# Point mutations in a minibinder against an actinomycete DUF732 protein

The target is a DUF732 domain-containing protein from Actinomycetes.

Target sequence: MKNRCGAAASAVLTVMSIGWATPAHADVDTDFANTLHGFGIYGQRDYNAWLAKIACRRLSTGVDADASQSAVFLSRNLARTMNTGQVWQFLGTAVSLYCPQHTAALAEMSGDRR

Starting binder sequence: ESMITAKEALEMLKKAKAEADLSEDQRELFNDMIKYFEEIVEELENGEEPEVEEYTYESVLNMSENVLYPQ

Nothing here was measured: every structure and every effect on binding comes from computational prediction.

## 1. Met63→Leu

Met63→Leu is predicted to make the binder bind the target far worse. In the starting design, which serves as the current lead, Met63 extends from helix 3 to rest against the target's Tyr47 and Trp50. The mutant has no reliable binding pose, so its contacts are unknown. Leucine is also hydrophobic, but it is shorter and branched, and may fit between the aromatic rings less well than flexible methionine.

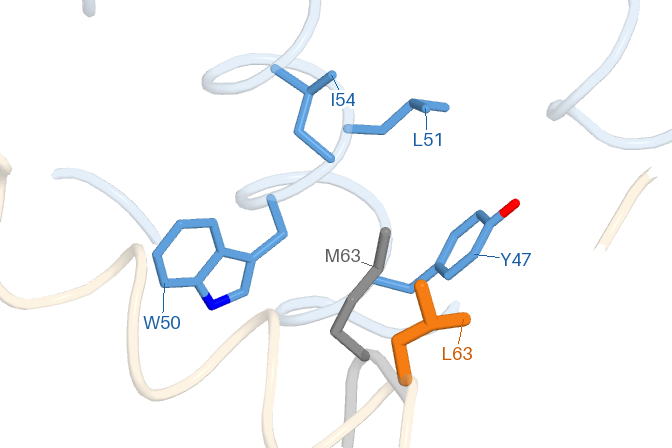
Met63→Leu, laid onto the lead's pose near target Tyr47 and Trp50, with the old side chain gray, the new one orange and target residues blue. These views use one predicted model apiece and draw its polar contacts as dashes; a bond that most other predictions lack is treated as absent in the text.

## 2. Ser59→Val

Grafting Ser59→Val onto the current lead greatly loosens its predicted grip on the target. Ser59, also in helix 3, lies against target Asp46 and hydrogen-bonds to target Trp50. Valine removes the hydroxyl and adds bulk close to the backbone. The model cannot place this mutant with confidence, and one possible reason is that the site has room only for a small side chain.

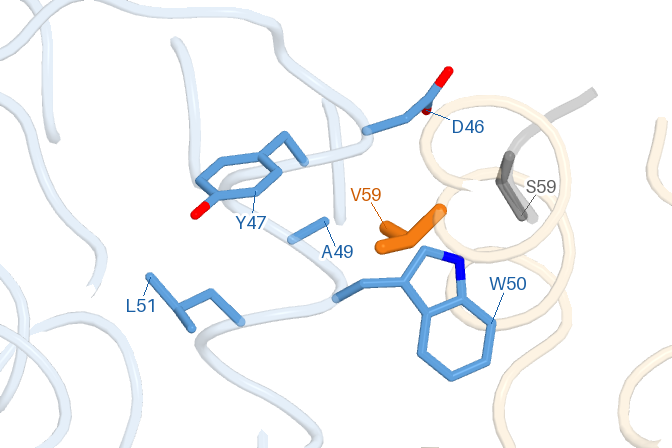
Ser59→Val, laid onto the lead's pose near target Asp46 and Trp50.

## 3. Leu29→Met

For Leu29→Met, the computed result is weaker binding. Leu29 of binder helix 2 nestles against the target's Tyr47, Phe73 and Asn77, whereas the mutant yields no dependable pose. A compact, branched side chain may fill this spot better than a long, flexible one. Together with the first mutant, this suggests that leucine and methionine are not interchangeable here, despite their similar hydrophobicity.

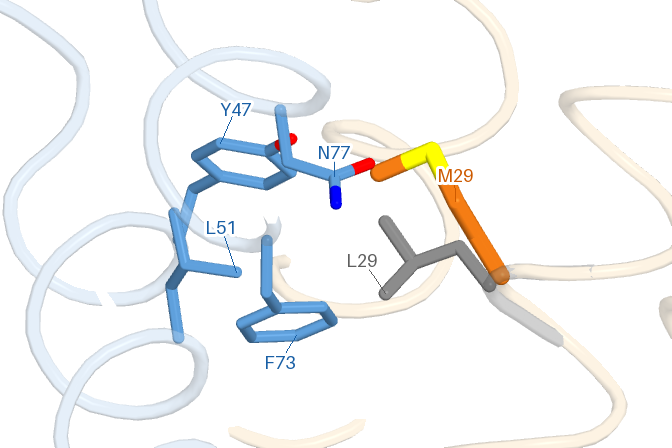
Leu29→Met, laid onto the lead's pose near target Tyr47, Phe73 and Asn77.

## 4. Glu43→Leu

Introduced into the current lead, Glu43→Leu produces a large loss in predicted binding. Glu43, in helix 2, forms a salt bridge with target Arg57. Leucine cannot pair with that charge, and the mutant's placement on the target becomes uncertain. The missing bridge may contribute, as may a greasy side chain in a polar setting, but the two effects cannot be separated.

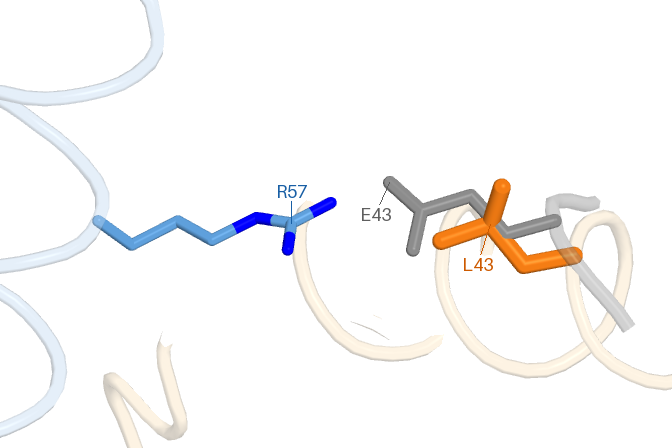
Glu43→Leu, laid onto the lead's pose near target Arg57.

## 5. Asn62→Leu

For Asn62→Leu, the prediction is much worse binding. From helix 3, Asn62 touches the target's Gln44 and Asp46 and hydrogen-bonds to the latter. No trustworthy pose emerges for the mutant. Leucine resembles asparagine in shape but has no polar group, so it would presumably cover the aspartate without offering it a partner. The starting design remains the current lead.

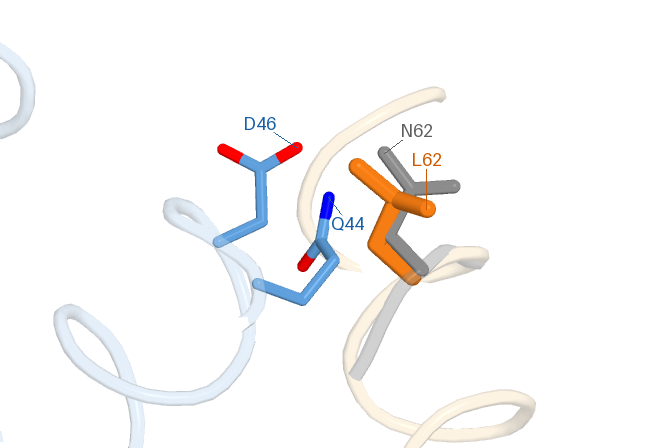
Asn62→Leu, laid onto the lead's pose near target Gln44 and Asp46.

## 6. Asp25→Asn

Asp25→Asn is predicted to make the binder bind better. Asp25, in helix 2, has no persistent contact with the target. Asn25 hydrogen-bonds to target Arg76, including its backbone, and to target Asn77. The residues are nearly the same size, but an amide can donate hydrogen bonds as well as accept them, which probably lets it engage groups that a carboxylate cannot. This mutant becomes the current lead.

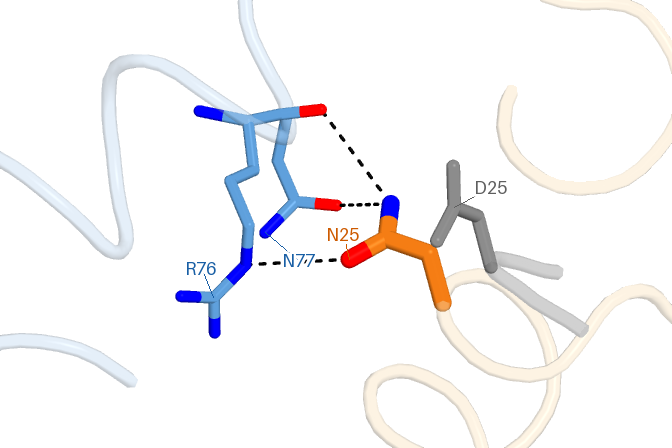
Asp25→Asn beside target Arg76 and Asn77.

## 7. Ser59→Lys

Grafting Ser59→Lys onto the current lead loosens its modelled grip. In this lead, the binder's Ser59 rests against target Asp46. Lysine keeps that contact and reaches target Asp29 to form a salt bridge, but the binder's Met63 loses touch with target Tyr47. The longer side chain appears to disturb the seating of helix 3, at a cost the new charge pair does not repay.

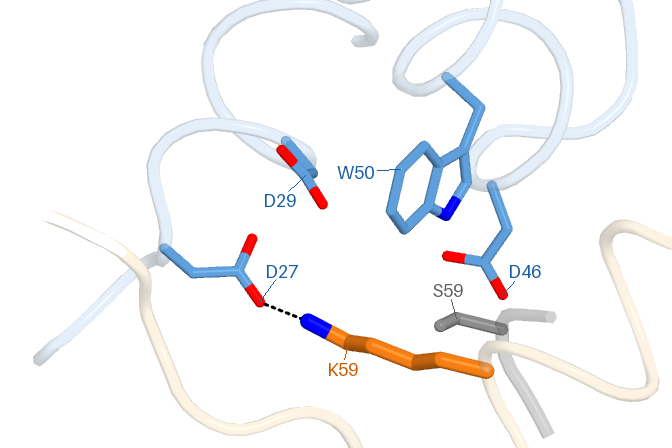
Ser59→Lys with target Asp29, Asp46 and Trp50.

## 8. Glu53→Ala

With Glu53→Ala, computed binding is far weaker. The binder's Glu53 lies in the loop between helices 2 and 3 and makes no lasting target contact in this lead, yet the mutant has no well-defined pose. The contacts do not explain the result. An effect on loop shape, or on long-range attraction to the target's Lys53, is only conjecture.

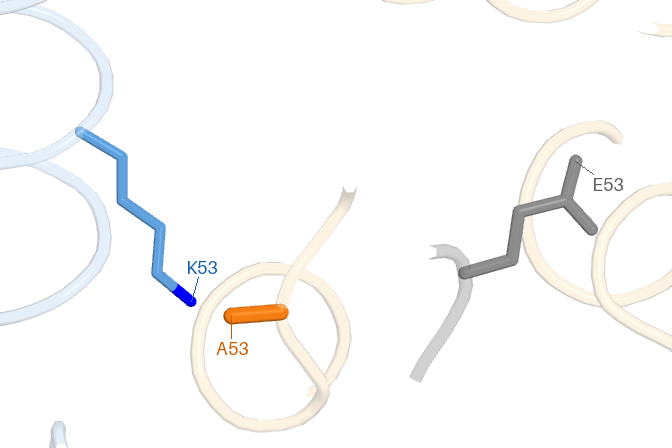
Binder Glu53→Ala, laid onto the lead's pose near target Lys53.

## 9. Asn66→Gln

Introduced into the current lead, Asn66→Gln produces a gain in predicted binding. Both residues lie against the target's Gln44 and Tyr47 from helix 3, so glutamine adds a methylene group without changing partners. Elsewhere, the binder's Glu53 now settles against target Lys53 and Tyr98. The extra reach may allow the binder to sit more favorably as a whole. The current lead now carries Asn25 and Gln66.

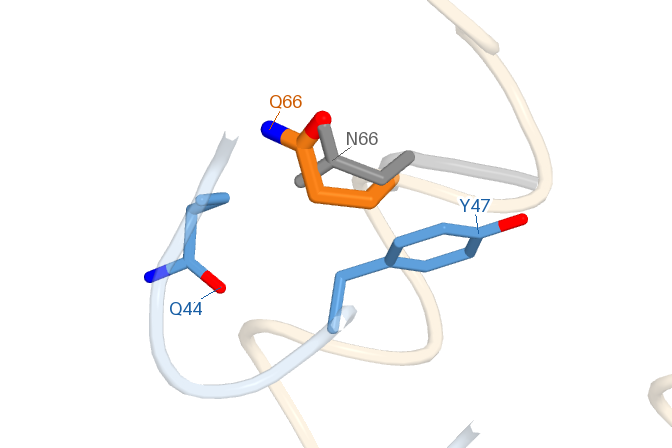
Asn66→Gln beside target Gln44 and Tyr47.

## 10. Ser59→Lys with Gln66 present

In this new background, the prediction for Ser59→Lys is far worse binding. The binder's Ser59 now touches target Asp46 and hydrogen-bonds to target Trp50 through both side-chain and backbone interactions. Lysine gives these up, again pairs with target Asp29, and brings its positive charge close to target Lys53.

The pose shifts, and helix 2 loses packing between Asn25 and target Arg76, Met33 and target Ile54, and Tyr36 and target Trp50. An oversized residue in one helix can apparently unseat the other.

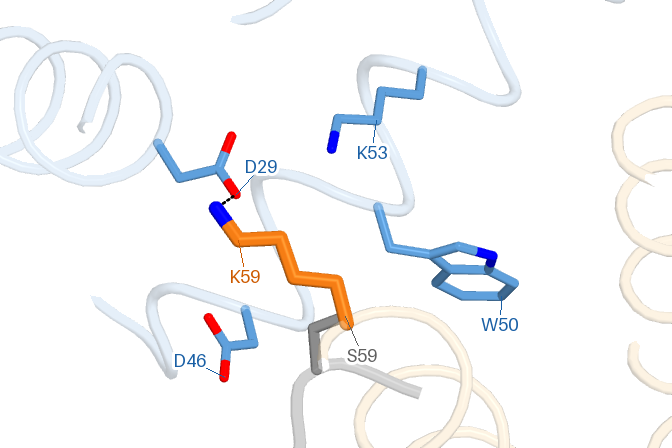
Ser59→Lys with target Asp29, Asp46, Trp50 and Lys53.

## 11. Phe37→Asp

Phe37→Asp is expected to make the binder bind worse. Phe37, in helix 2, presses against target Trp50, while aspartate finds no stable partner on the target. The binder's Glu53 also loses contact with target Tyr98, although Glu43 regains its salt bridge with target Arg57. A short, charged side chain is probably a poor substitute for an aromatic ring against the indole.

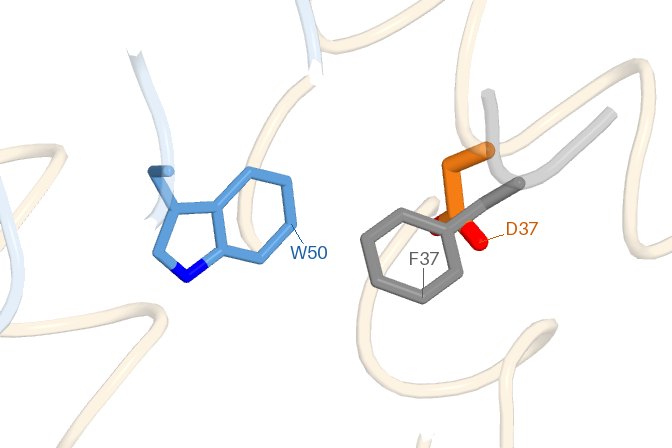
Phe37→Asp beside target Trp50.

## 12. Ser59→Asn

Grafting Ser59→Asn onto the current lead sharply weakens its predicted hold. Asparagine stays against target Asp46 and hydrogen-bonds to it, but serine's bonds to target Trp50 disappear. The binder's Asn25 no longer packs against target Arg76, Glu28 loses its salt bridge to the same arginine, and Met33 leaves target Trp50. Valine, lysine and asparagine differ in chemistry, yet all are larger than serine and lack its hydroxyl, which points to a tight site suited to that small polar group.

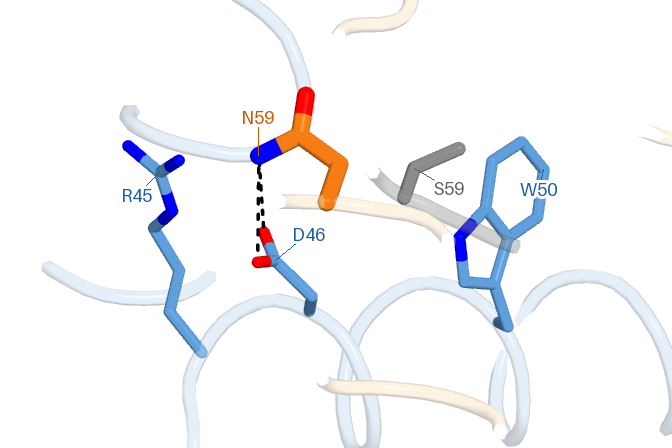
Ser59→Asn with target Asp46 and Trp50.

## 13. Asn25→His

For Asn25→His, computed binding is weaker. Like the binder's Asn25, histidine touches target Arg76 and hydrogen-bonds to target Asn77, and it also packs against Asn77. What it lacks is the hydrogen bond to the Arg76 backbone. The ring may be unable to aim a donor as the amide does. The bridge from binder Glu43 to target Arg57 reappears without rescuing the mutant.

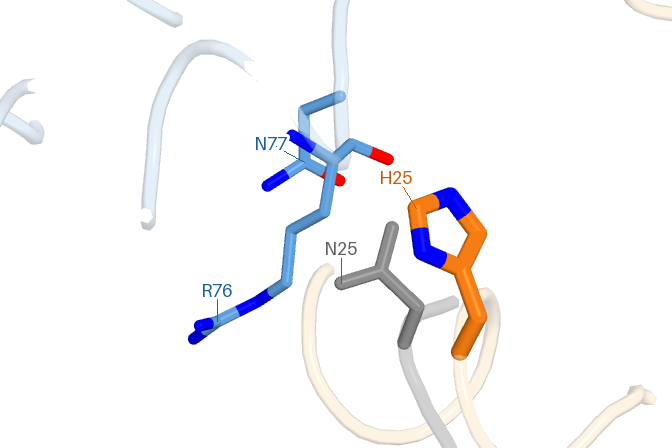
Asn25→His beside target Arg76 and Asn77.

## 14. Asn25→Asp

Introduced into the current lead, the reversion Asn25→Asp produces a loss in predicted binding. Aspartate only grazes the target's Arg76 and Asn77, and the amide's hydrogen bonds are gone. Binder Glu43 again pairs with target Arg57, to no net benefit. A negative charge might seem ideal beside an arginine, but both aspartate and histidine miss the Arg76 backbone bond, suggesting that this bond is what favors asparagine.

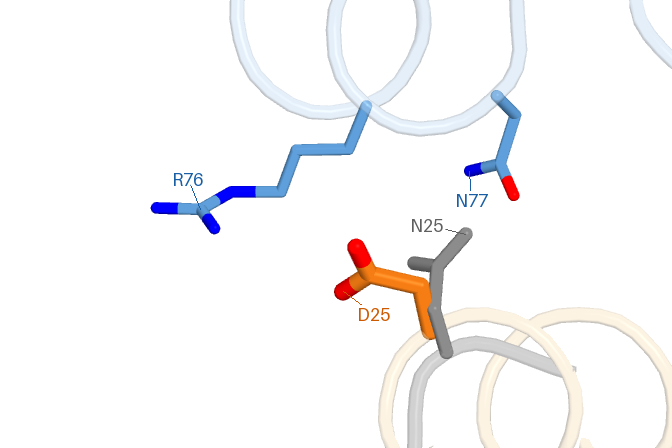
Asn25→Asp beside target Arg76 and Asn77.

## 15. Gln71→Arg

For Gln71→Arg, the prediction is worse binding. Gln71, the binder's C-terminal residue, lies in a loop and just brushes target Ala79. Arginine makes no sustained contact at all. So marginal a change hardly accounts for the outcome, although added positive charge near target Arg80 could be unfavorable.

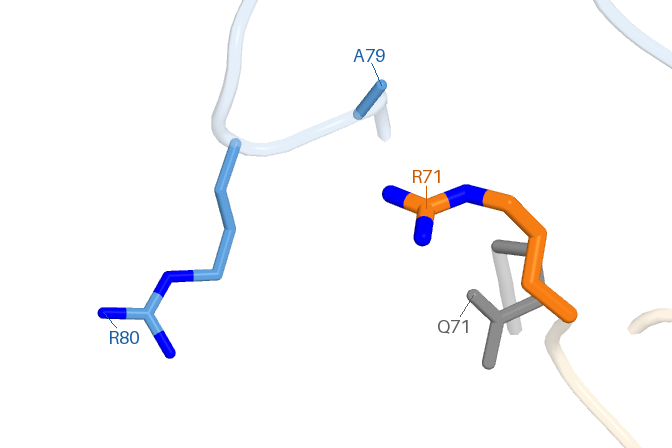
Gln71→Arg near target Ala79 and Arg80.

## 16. Glu39→Phe

Glu39→Phe is predicted to make the binder bind far worse. Glu39, in helix 2, forms a salt bridge with target Arg57. An aromatic ring can in principle stack against arginine, but the model finds no convincing pose for this mutant. The likely inference is that this position needs a negative charge, and that a bulky neutral group cannot stand in for it.

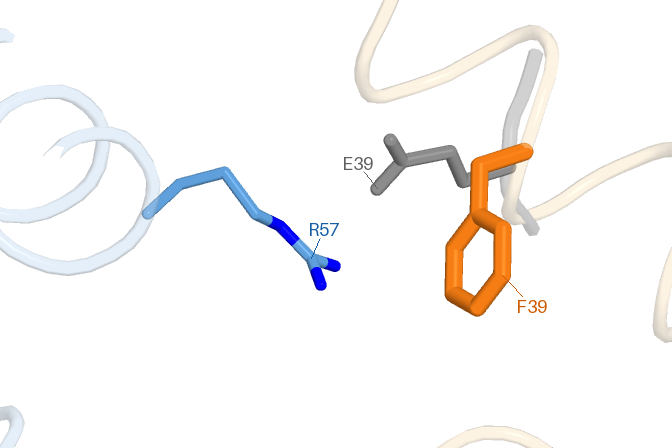
Glu39→Phe, laid onto the lead's pose near target Arg57.

## 17. Glu39→Asp

Grafting Glu39→Asp onto the current lead improves its predicted grip. Aspartate preserves the binder's salt bridge with target Arg57 and now also packs against that residue. With one methylene group fewer, it may hold the same charge in a snugger, less mobile arrangement. The mutation is kept.

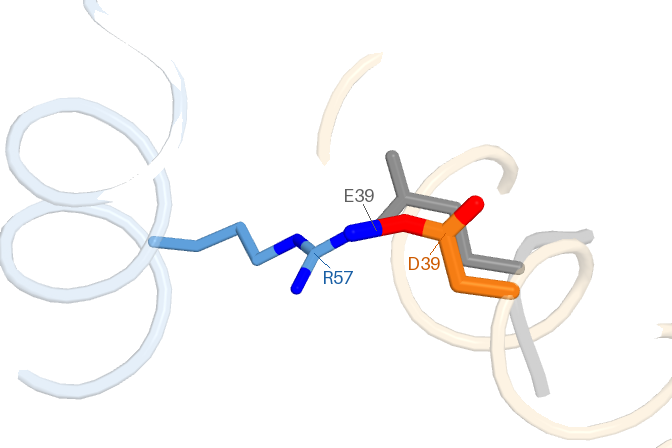
Glu39→Asp beside target Arg57.

## The final design

The best design overall combines Asp25→Asn, Asn66→Gln and Glu39→Asp. It is predicted to bind far better than the starting design, and its interface is modelled with confidence.

Final binder sequence: ESMITAKEALEMLKKAKAEADLSENQRELFNDMIKYFEDIVEELENGEEPEVEEYTYESVLNMSEQVLYPQ

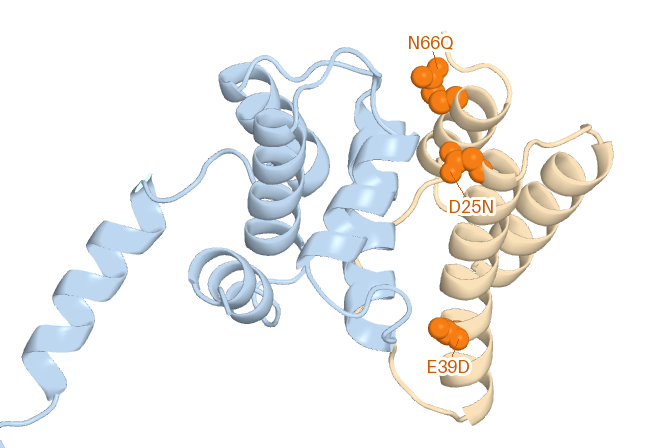
The whole final complex, with the target pale blue, the binder pale orange and the side chains that differ from the start shown as orange spheres.

## What this target wants from a binder

The predictions favor a hydrophobic center built around target Trp50, which the binder surrounds with Met33, Tyr36, Phe37, Tyr55 and Met63. Among the residues compared, position 37 prefers an aromatic ring and position 63, which also meets target Tyr47, prefers methionine. Binder position 29 prefers leucine against target Phe73 and Asn77.

Around this center, the predictions favor polar side chains of the proper length. The binder does best with a small serine at 59 for target Asp46 and Trp50, asparagine at 62 to hydrogen-bond to target Asp46, glutamine at 66 against target Gln44 and Tyr47, and asparagine at 25 to reach the target's Arg76 backbone.

The target's arginines are met by acidic residues. Binder Asp39 pairs with Arg57, Asp32 with Arg58, and Glu28 with Arg58 and Arg76, although positions 28 and 32 are untested. Binder Glu43 and Glu53 are also worth keeping, even though their contacts vary from model to model.

The predictions disfavor enlarging binder Ser59, replacing the tested polar residues with hydrophobic ones, putting an acid at 25 or 37, and placing arginine at the C terminus. A new salt bridge appears to be a poor trade when it costs existing packing or hydrogen bonds. The modelled gains all come from conservative mutations that adjust the length or hydrogen-bonding ability of a polar side chain.